The starting design is a nanobody (VHH) modelled against a DUF4352 domain-containing protein from Eubacteriales, where it sits on a surface made mostly of β-strands. All structures and binding effects described here are computed, and none is a laboratory measurement.

Target sequence: MLEKVGFELGEKKYVCISVRSTNGKPFDVTSAKYVLRNGEQEENLGTCEIMQKSDTETLLSALIQPMIKGGSYTLEFTYEIPPEILKHEVRIYVS

Starting design: QVQLVESGGGSVQAGGSLRLSCAASGYTSSIYRIAWFRQAPGKGDERVAVIFTDDGTTNYADSVKGRFTISQDNAKNTVYLQMNSLKPEDTALYYCASLSPESENVYTTNWGQGTQVTVSS

Predicted complex (target, then binder):
């Protein structure tokens, strides 16, 4: 299954994921980070911006600017909802 | 694709007010969130106000809380930033950004070009 986000080479924009409660229970994201990889090469990494919209929805944002044309990028979010450590991966294609 | 055009910038004296507009066009029904950002000379970008288009939920940076108000007019596809009690440190290029879905729960930004606000003492 391909979850893919397109960039033009040199574009700088946020990629945001919405973390939602599946059972209606409130949650807090206590930390979030991202890694942008081209193949195995880590091109960029950092702390996500965390924006709590409601007790049951939080947006995690990574500001990225992929600099190599091609479709081998992955953007991996890692975030904590203690005691859980959760991951979400987005494929990035640069044209 | 979504296009954003800002207007309403200008020069005012400290204590004054301005209202900025962010007019959206294109695939506007897909917009999930509109935010106002500002970039002051020599500083990084600051997100000052956010509105979620589905339920009207807002969020403000501490630096503007109580002075700035974000609102939307869905009939005009326009989001407003009312800026009151302006200070010289509010001087910046103000621009809006939209979040639109790429897939379920994944969004990317579209940026406007910006409108300059200058507050003199």
């Amino acid at each position: 299954m391909l979850e893919k986000v397109g960039f033009e080479l040199g574009e700088k924009k946020y990629v945001c994921i919405s973390v939602r409660s599946t059972n209606g229970k409130p949650f807090d994201v206590t930390s979030a980070k991202y890694v942008l990889r081209n193949g195995e090469q880590e091109e960029n990494l950092g702390t996500c911006e965390i924006m709590q919209k409601s007790d049951t929805e939080t947006l995690l944002s990574a500001l990225i600017q992929p600099m190599i044309k091609g479709g081998s990028y992955t953007l991996e979010f890692t975030y904590e909802i203690p005691p859980e450590i959760l991951k979400h991966e987005v494929r990035i294609y640069v044209s | 694709q979504v296009q954003l055009v800002e207007s309403g910038g200008g020069s005012v004296q400290a204590g004054g007010s301005l209202r900025l507009s962010c007019a959206a066009s294109g695939y506007t029904s897909s917009i999930y969130r509109i935010a106002w950002f500002r970039q002051a000379p020599g500083k990084g970008d600051e997100r000052v106000a956010v509105i979620f288009t589905d339920d009207g939920t807002t969020n403000y940076a501490d630096s503007v809380k109580g002075r700035f108000t974000i609102s939307q007019d869905n009939a005009k596809n326009t989001v407003y930033l009312q800026m009151n009690s302006l200070k010289p440190e509010d001087t910046a290029l103000y621009y809006c950004a939209s979040l639109s879905p790429e897939s379920e729960n994944v969004y990317t930004t579209n940026w406007g070009q910006g409108t300059q606000v200058t507050v003199s003492s």

Numbering is sequential along each chain, not an antibody scheme, and residues belong to the binder unless marked as the target's. CDR3 runs alongside a target strand, with N105, Y107 and T109 making backbone hydrogen bonds to target S18, C16 and Y14. In CDR2, V50 and F52 cover target M51, while D54 and D55 form salt bridges with target K53. Framework residues F37 and W111 rest against target Y14.

The first candidate combines F52W and L99I. F52 lies across target M51, K53 and L59, and L99 in CDR3 touches target C16. The pair is predicted to be strongly deleterious, so the starting design remains the baseline. W52 keeps the same partners, I99 moves to target L59, and T57 loses target K53. A larger ring or a β-branched side chain may fit poorly, but the effects cannot be separated.

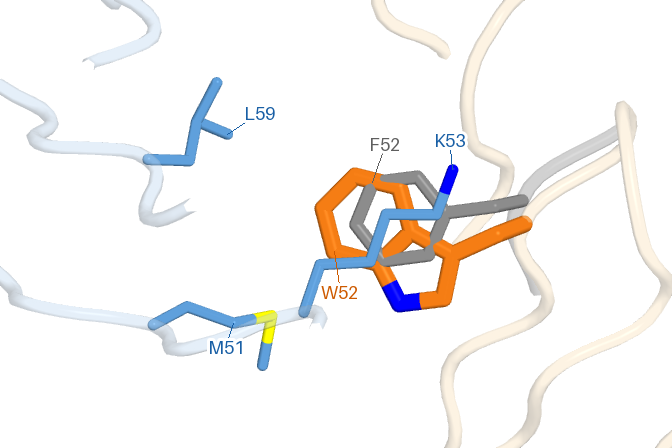
F52W is shown beside target M51, K53 and L59, with the old side chain gray, the new one orange and target residues blue. Throughout, dashed lines are the polar contacts of just the one model drawn; the description keeps to bonds found in a majority of the models.

I34M changes a CDR1 residue that has no steady contact with the target. The swap is predicted to be beneficial and enters the baseline. M34 makes no steady contact either, so the interface does not explain the gain.

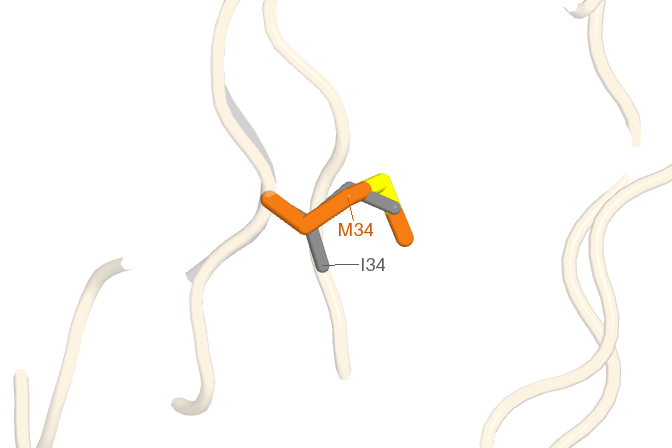
I34M is shown with no target residue near enough to draw.

D55K, N105S and Y107T come together. D55 pairs with target K53, while N105 and Y107 each hydrogen-bond to target R20 as well as to the strand backbone. The prediction is strongly deleterious. This candidate cannot be placed on the target with confidence, so its contacts are unknown. Repulsion between lysines and weaker support for CDR3 are both plausible causes.

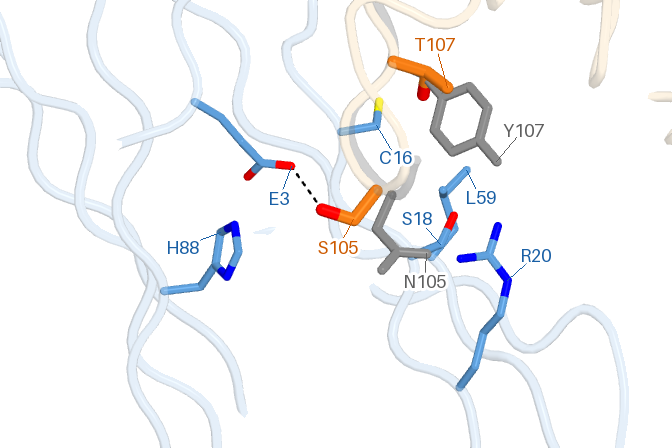
N105S and Y107T are shown with target residues including C16, S18 and R20.

D55F and Y107R replace the acid that meets target K53 and the tyrosine that bonds to target C16 and R20. Together they are predicted to be strongly deleterious. F55 lies against target K53 and S54 with no salt bridge. R107 keeps the backbone bond and reaches target S18, but brings its positive charge near target R20. Either change in charge could be costly.

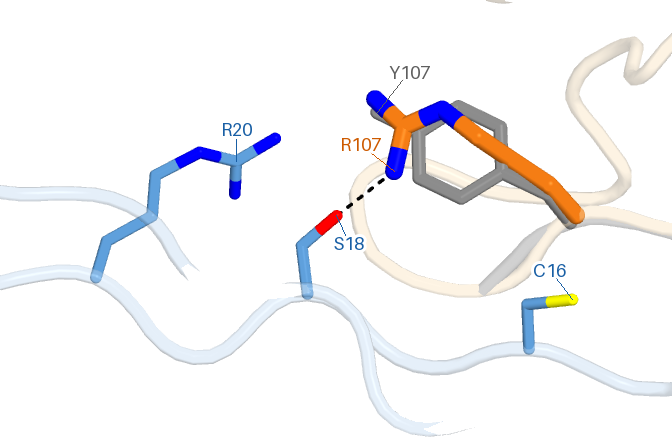
Y107R is shown with target C16, S18 and R20.

T109D alters a CDR3 threonine that touches target Y14 and hydrogen-bonds to its backbone. It is predicted to be deleterious. D109 stays against that tyrosine, but the backbone-to-backbone bond disappears and T108 loses target V15. Aspartate favors strands less than threonine does, which may loosen this end of the pairing.

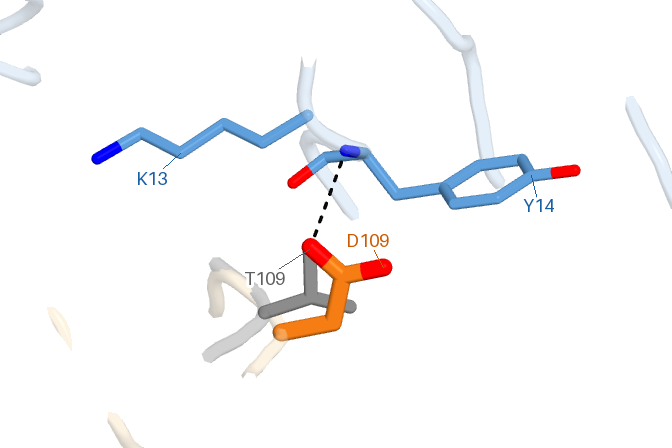
T109D is shown with target K13 and Y14.

The next candidate carries D55N, T57V and N105I. D55 and T57 both contact target K53, and N105 bonds to target S18 and R20. The set is predicted to be beneficial, and all three swaps join I34M in the baseline. N55 and V57 only graze target K53. I105 keeps the backbone bond to target S18 and meets target H88, while E104 gains a backbone hydrogen bond with target R20. A nonpolar, strand-favoring residue may suit position 105, though no swap is tested alone.

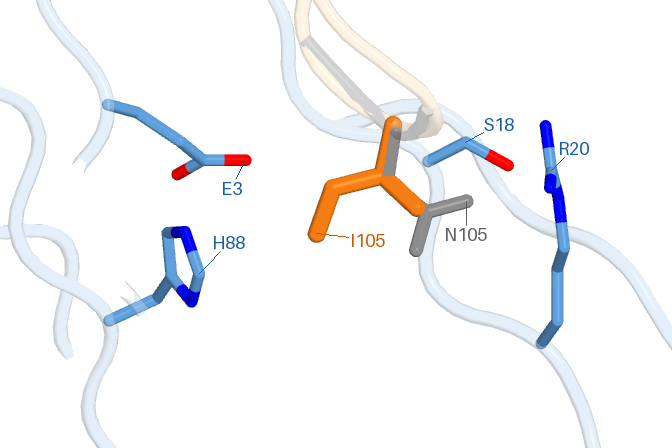
N105I is shown with target E3, S18, R20 and H88.

R33A and P101R remove an arginine from CDR1 and add one to CDR3. R33 leans on target M51, and P101 has no steady partner. The predicted effect is beneficial, and both swaps are carried forward. A33 makes no lasting contact, whereas R101 hydrogen-bonds to target S18 and forms a salt bridge with target E57, despite lying near the positive target R20 and K53.

The pose also shifts, and the strand pairing slides by one residue: E104, V106 and T108 now bond to target S18, C16 and Y14. In the framework, F37 reaches target L63 and D45 forms a salt bridge with target K12. The gain may come from the new charge pairs, from freeing the backbone of proline, or from the room left at position 33.

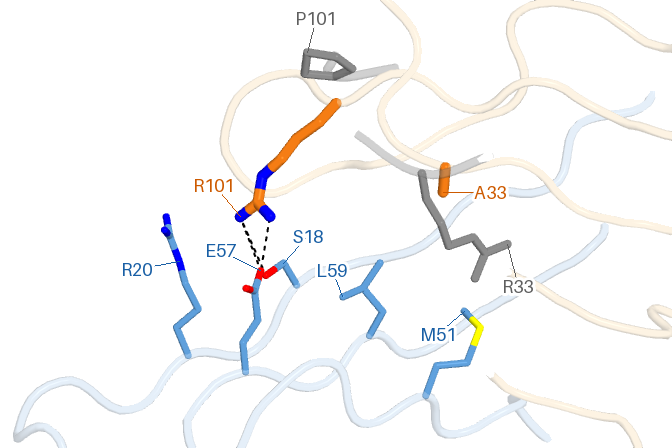
P101R and R33A are shown with target S18, R20, M51, E57 and L59.

F52E puts an acid in place of the ring that now rests on target K53 and L59. This swap is predicted to be strongly deleterious. E52 forms a salt bridge with target K53 but leaves target L59, and V50 loses target M51. A charge pair apparently cannot replace nonpolar cover on this patch.

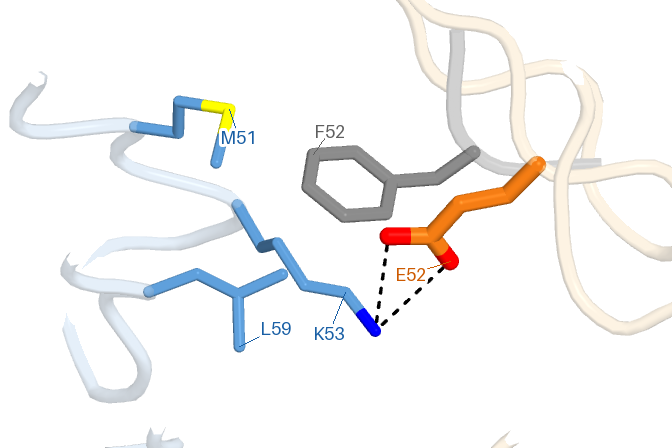
F52E is shown with target M51, K53 and L59.

R101L is paired with Y107F. In the baseline, R101 engages target S18 and E57, and Y107 lies on target V5 and V15. The combination comes out as strongly deleterious in the prediction. L101 has no steady partner, CDR3 slips back to its earlier register, and F37 and D45 lose target L63 and K12. This suggests that the arginine, the tyrosine hydroxyl or both help hold the shifted pose.

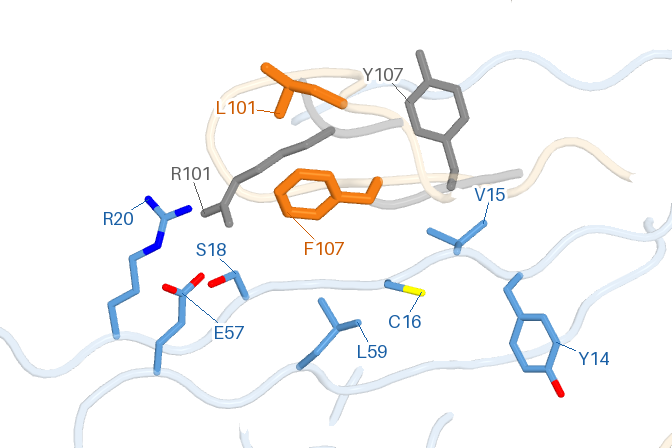
Y107F and R101L are shown with target residues including V15, C16, S18 and E57.

Y32H changes a CDR1 ring that both touches and hydrogen-bonds to target K53. It is predicted to be neutral, and the baseline keeps Y32. H32 retains the hydrogen bond without the packing, which suggests that the full tyrosine ring is dispensable.

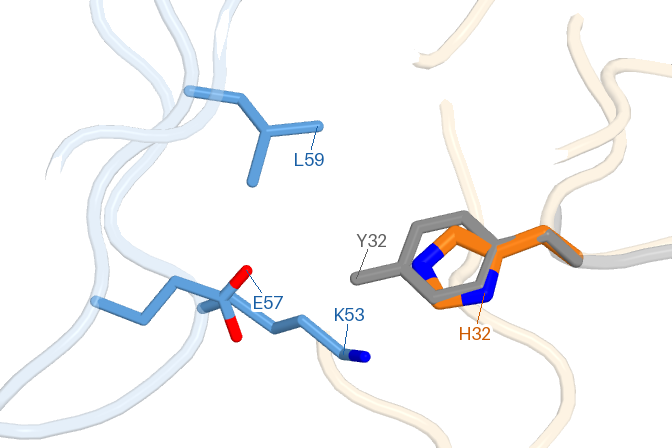
Y32H is shown with target K53, E57 and L59.

I105L moves the branch point of a side chain that now sits against target E3 and V90. The predicted effect is neutral, and I105 stays. Leucine touches the same residues, so similar nonpolar bulk seems to serve equally well.

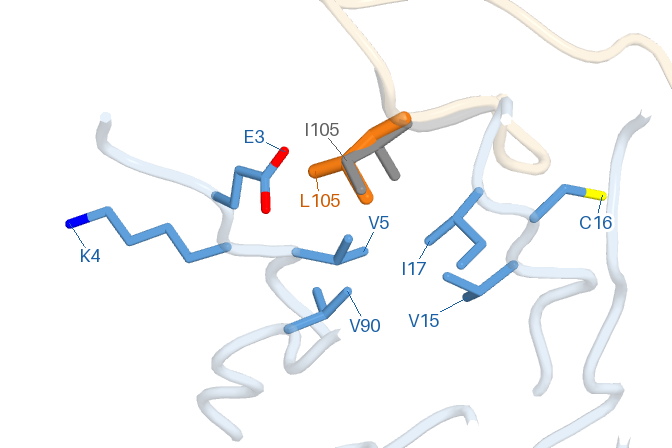
I105L is shown with target residues including E3, V5 and V90.

V50G and L99M change residues in contact with target M51 and Y14, respectively. This candidate is predicted to be deleterious. M99 still reaches target Y14, but G50 has no steady contact and F37 loses target L63. A gap over the target methionine is a plausible cost, although L99M may contribute.

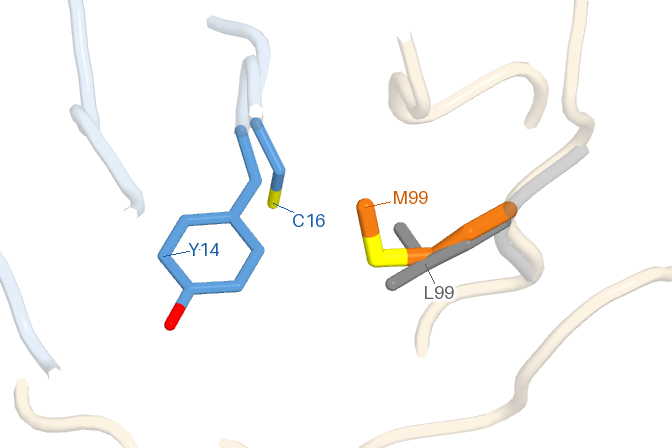
L99M is shown with target Y14 and C16.

L99F and Y107R act on the leucine beside target Y14 and the tyrosine over target V5 and V15. The result is predicted to be strongly deleterious. F99 keeps its partner, while R107 leaves the valines and lies near target K13, and R101 loses its bond to target S18. Arginine at 107 again meets a like charge, a likely liability, though again it is not the only swap.

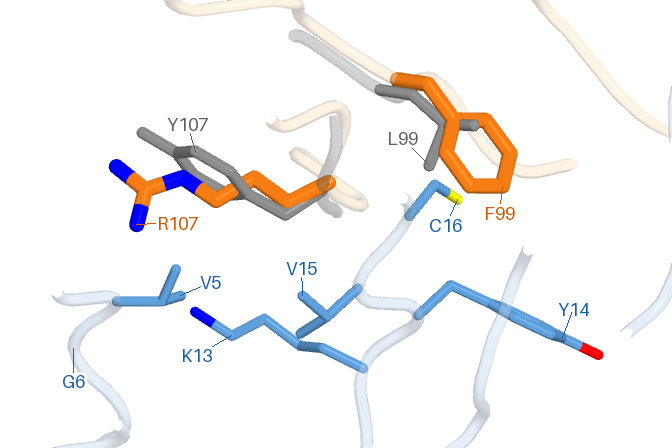
Y107R and L99F are shown with target residues including V5, K13, Y14 and V15.

Another candidate brings Y32F, L99Y and E104T. Y32 hydrogen-bonds to target K53, L99 touches target Y14, and E104 pairs with the backbone of target S18 and the charge of target R20. The trio is predicted to be strongly deleterious. F32 loses the hydrogen bond, Y99 moves to target C16, and T104 keeps only the backbone bond. Framework contacts with target K12, Y14 and L63 also go, so the cost may be spread across the interface.

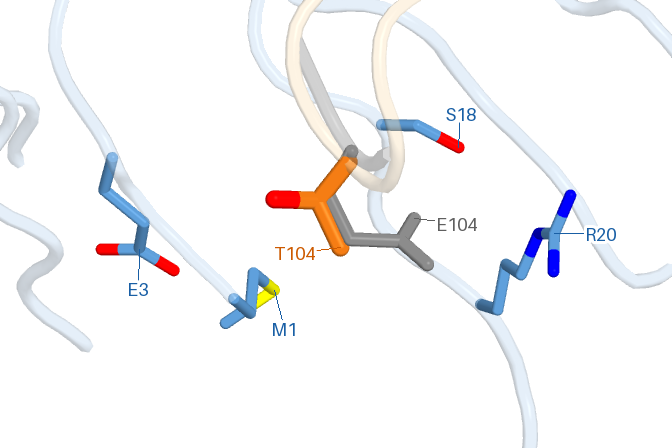
E104T is shown with target M1, E3, S18 and R20.

Y32F, V50S and D54F change the tyrosine and aspartate that bond to target K53, along with the valine on target M51. A strongly deleterious effect is predicted. Both phenylalanines touch the lysine but cannot hydrogen-bond to it, and S50 makes no steady contact. The pose shifts and sheds framework contacts. The chemistry looks mismatched, with nonpolar groups beside a charge and a polar one beside methionine.

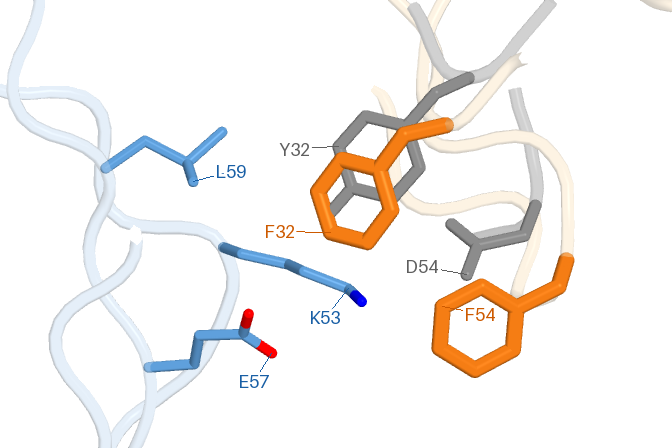
Y32F and D54F are shown with target K53, E57 and L59.

F52Y, N59S and I105A are tried together. F52 covers target K53 and L59, binder N59 touches target M51, and I105 meets target E3 and V90. They are predicted to be strongly deleterious. Y52 holds its partners, but S59 loses contact, and A105 trades its packing for the earlier backbone bond to target S18 as the pose moves. The smaller side chains may be too short to anchor the baseline arrangement, though the added hydroxyl could also matter.

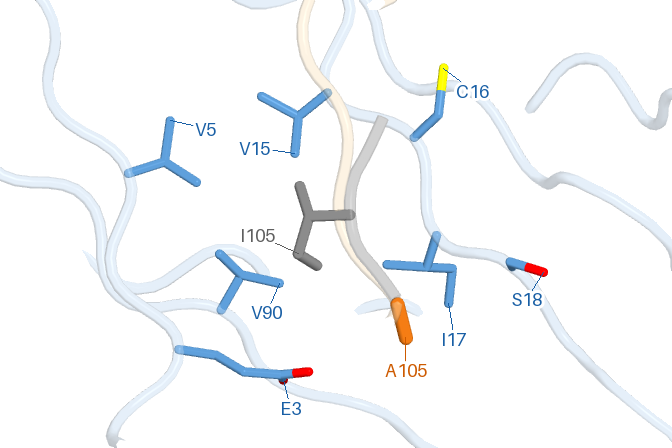
I105A is shown with target residues including E3, S18 and V90.

V57Y enlarges a CDR2 residue resting on target K53. It is predicted to be neutral and is not carried forward. Y57 spreads across target M51, Q52 and K53, while Y32 stops packing against that lysine. There seems to be room for a ring here, with no net reward.

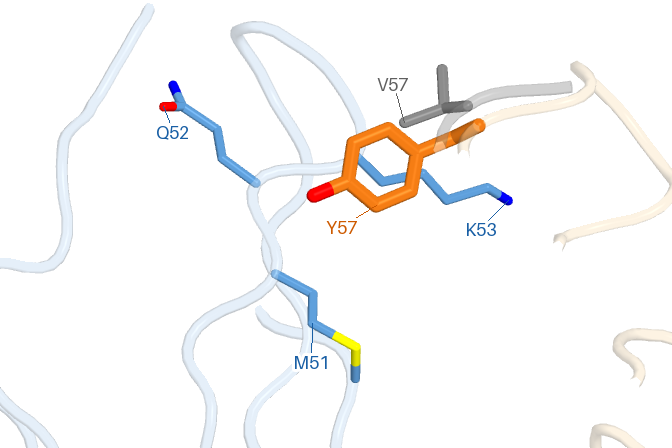
V57Y is shown with target M51, Q52 and K53.

Y32N and Y107W replace the tyrosine at target K53 and the one on target V5 and V15. The pair is predicted to be strongly deleterious. N32 has no steady partner. W107 leaves the valines for target K53 and L59 and bonds to the backbone of target C16, while R47 and L99 lose target Y14. The larger ring may not fit the baseline register, but Y32N could share the blame.

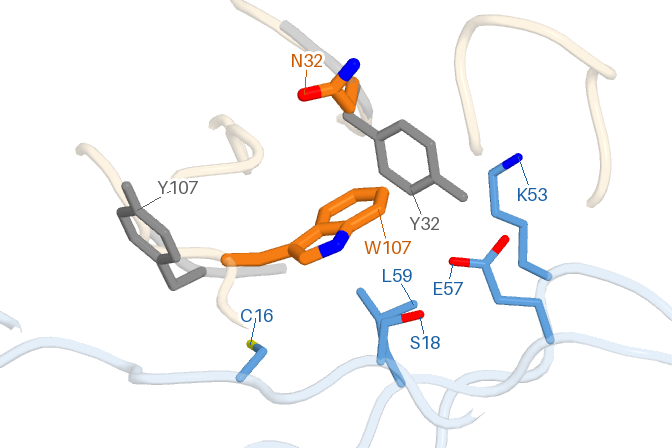
Y107W and Y32N are shown near target C16, S18, K53, E57 and L59, with the old binder laid onto the new pose.

Y32E substitutes an acid for the tyrosine that hydrogen-bonds to target K53. The prediction is neutral, leaving the baseline unchanged. E32 gains a salt bridge with that lysine but sits close to target E57, and R101 loses its bond to target S18. These effects may cancel.

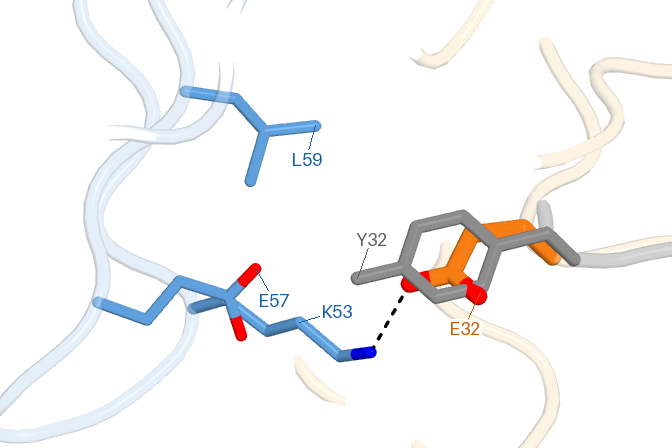
Y32E is shown with target K53, E57 and L59.

The best design overall carries R33A, I34M, D55N, T57V, P101R and N105I. It is predicted to be far better than the start, and its interface is modelled with confidence.

Final design: QVQLVESGGGSVQAGGSLRLSCAASGYTSSIYAMAWFRQAPGKGDERVAVIFTDNGVTNYADSVKGRFTISQDNAKNTVYLQMNSLKPEDTALYYCASLSRESEIVYTTNWGQGTQVTVSS

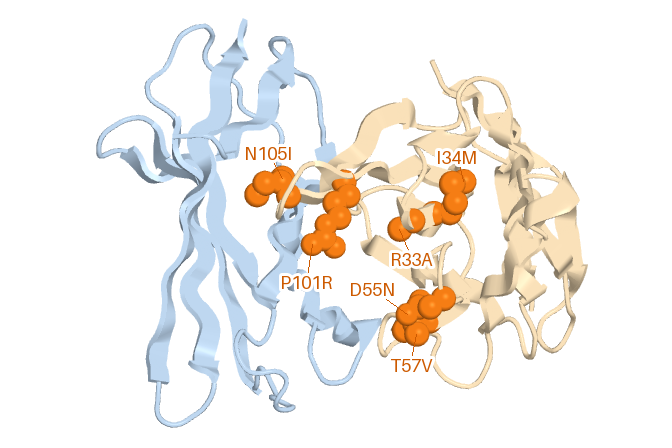
The whole final complex is shown with the target pale blue, the binder pale orange and the side chains that differ from the start as orange spheres.

The predictions favor a CDR3 that pairs with the target strand at S18, C16 and Y14 through binder positions 104, 106 and 108. In that register, R101 meets target E57, E104 meets target R20, isoleucine or leucine at 105 covers target V90, and Y107 lies on target V5 and V15. Around target K12, Y14 and L63, the favored pose uses F37, D45, R47, L99 and W111. In CDR2, the predictions favor nonpolar cover from V50 and F52 over target M51 and L59, with D54 as a charged partner for target K53. They also favor M34, for reasons the contacts do not reveal.

There is latitude at position 32, where tyrosine, histidine and glutamate all offer target K53 a polar partner, and at 57, which accepts valine or tyrosine. The clearest swap to avoid is F52E, and T109D is also unfavorable, though tested only in the earlier register. Every candidate that replaces L99 or Y107, or shrinks V50, is predicted to fare worse, but each carries other swaps, so those warnings are less certain.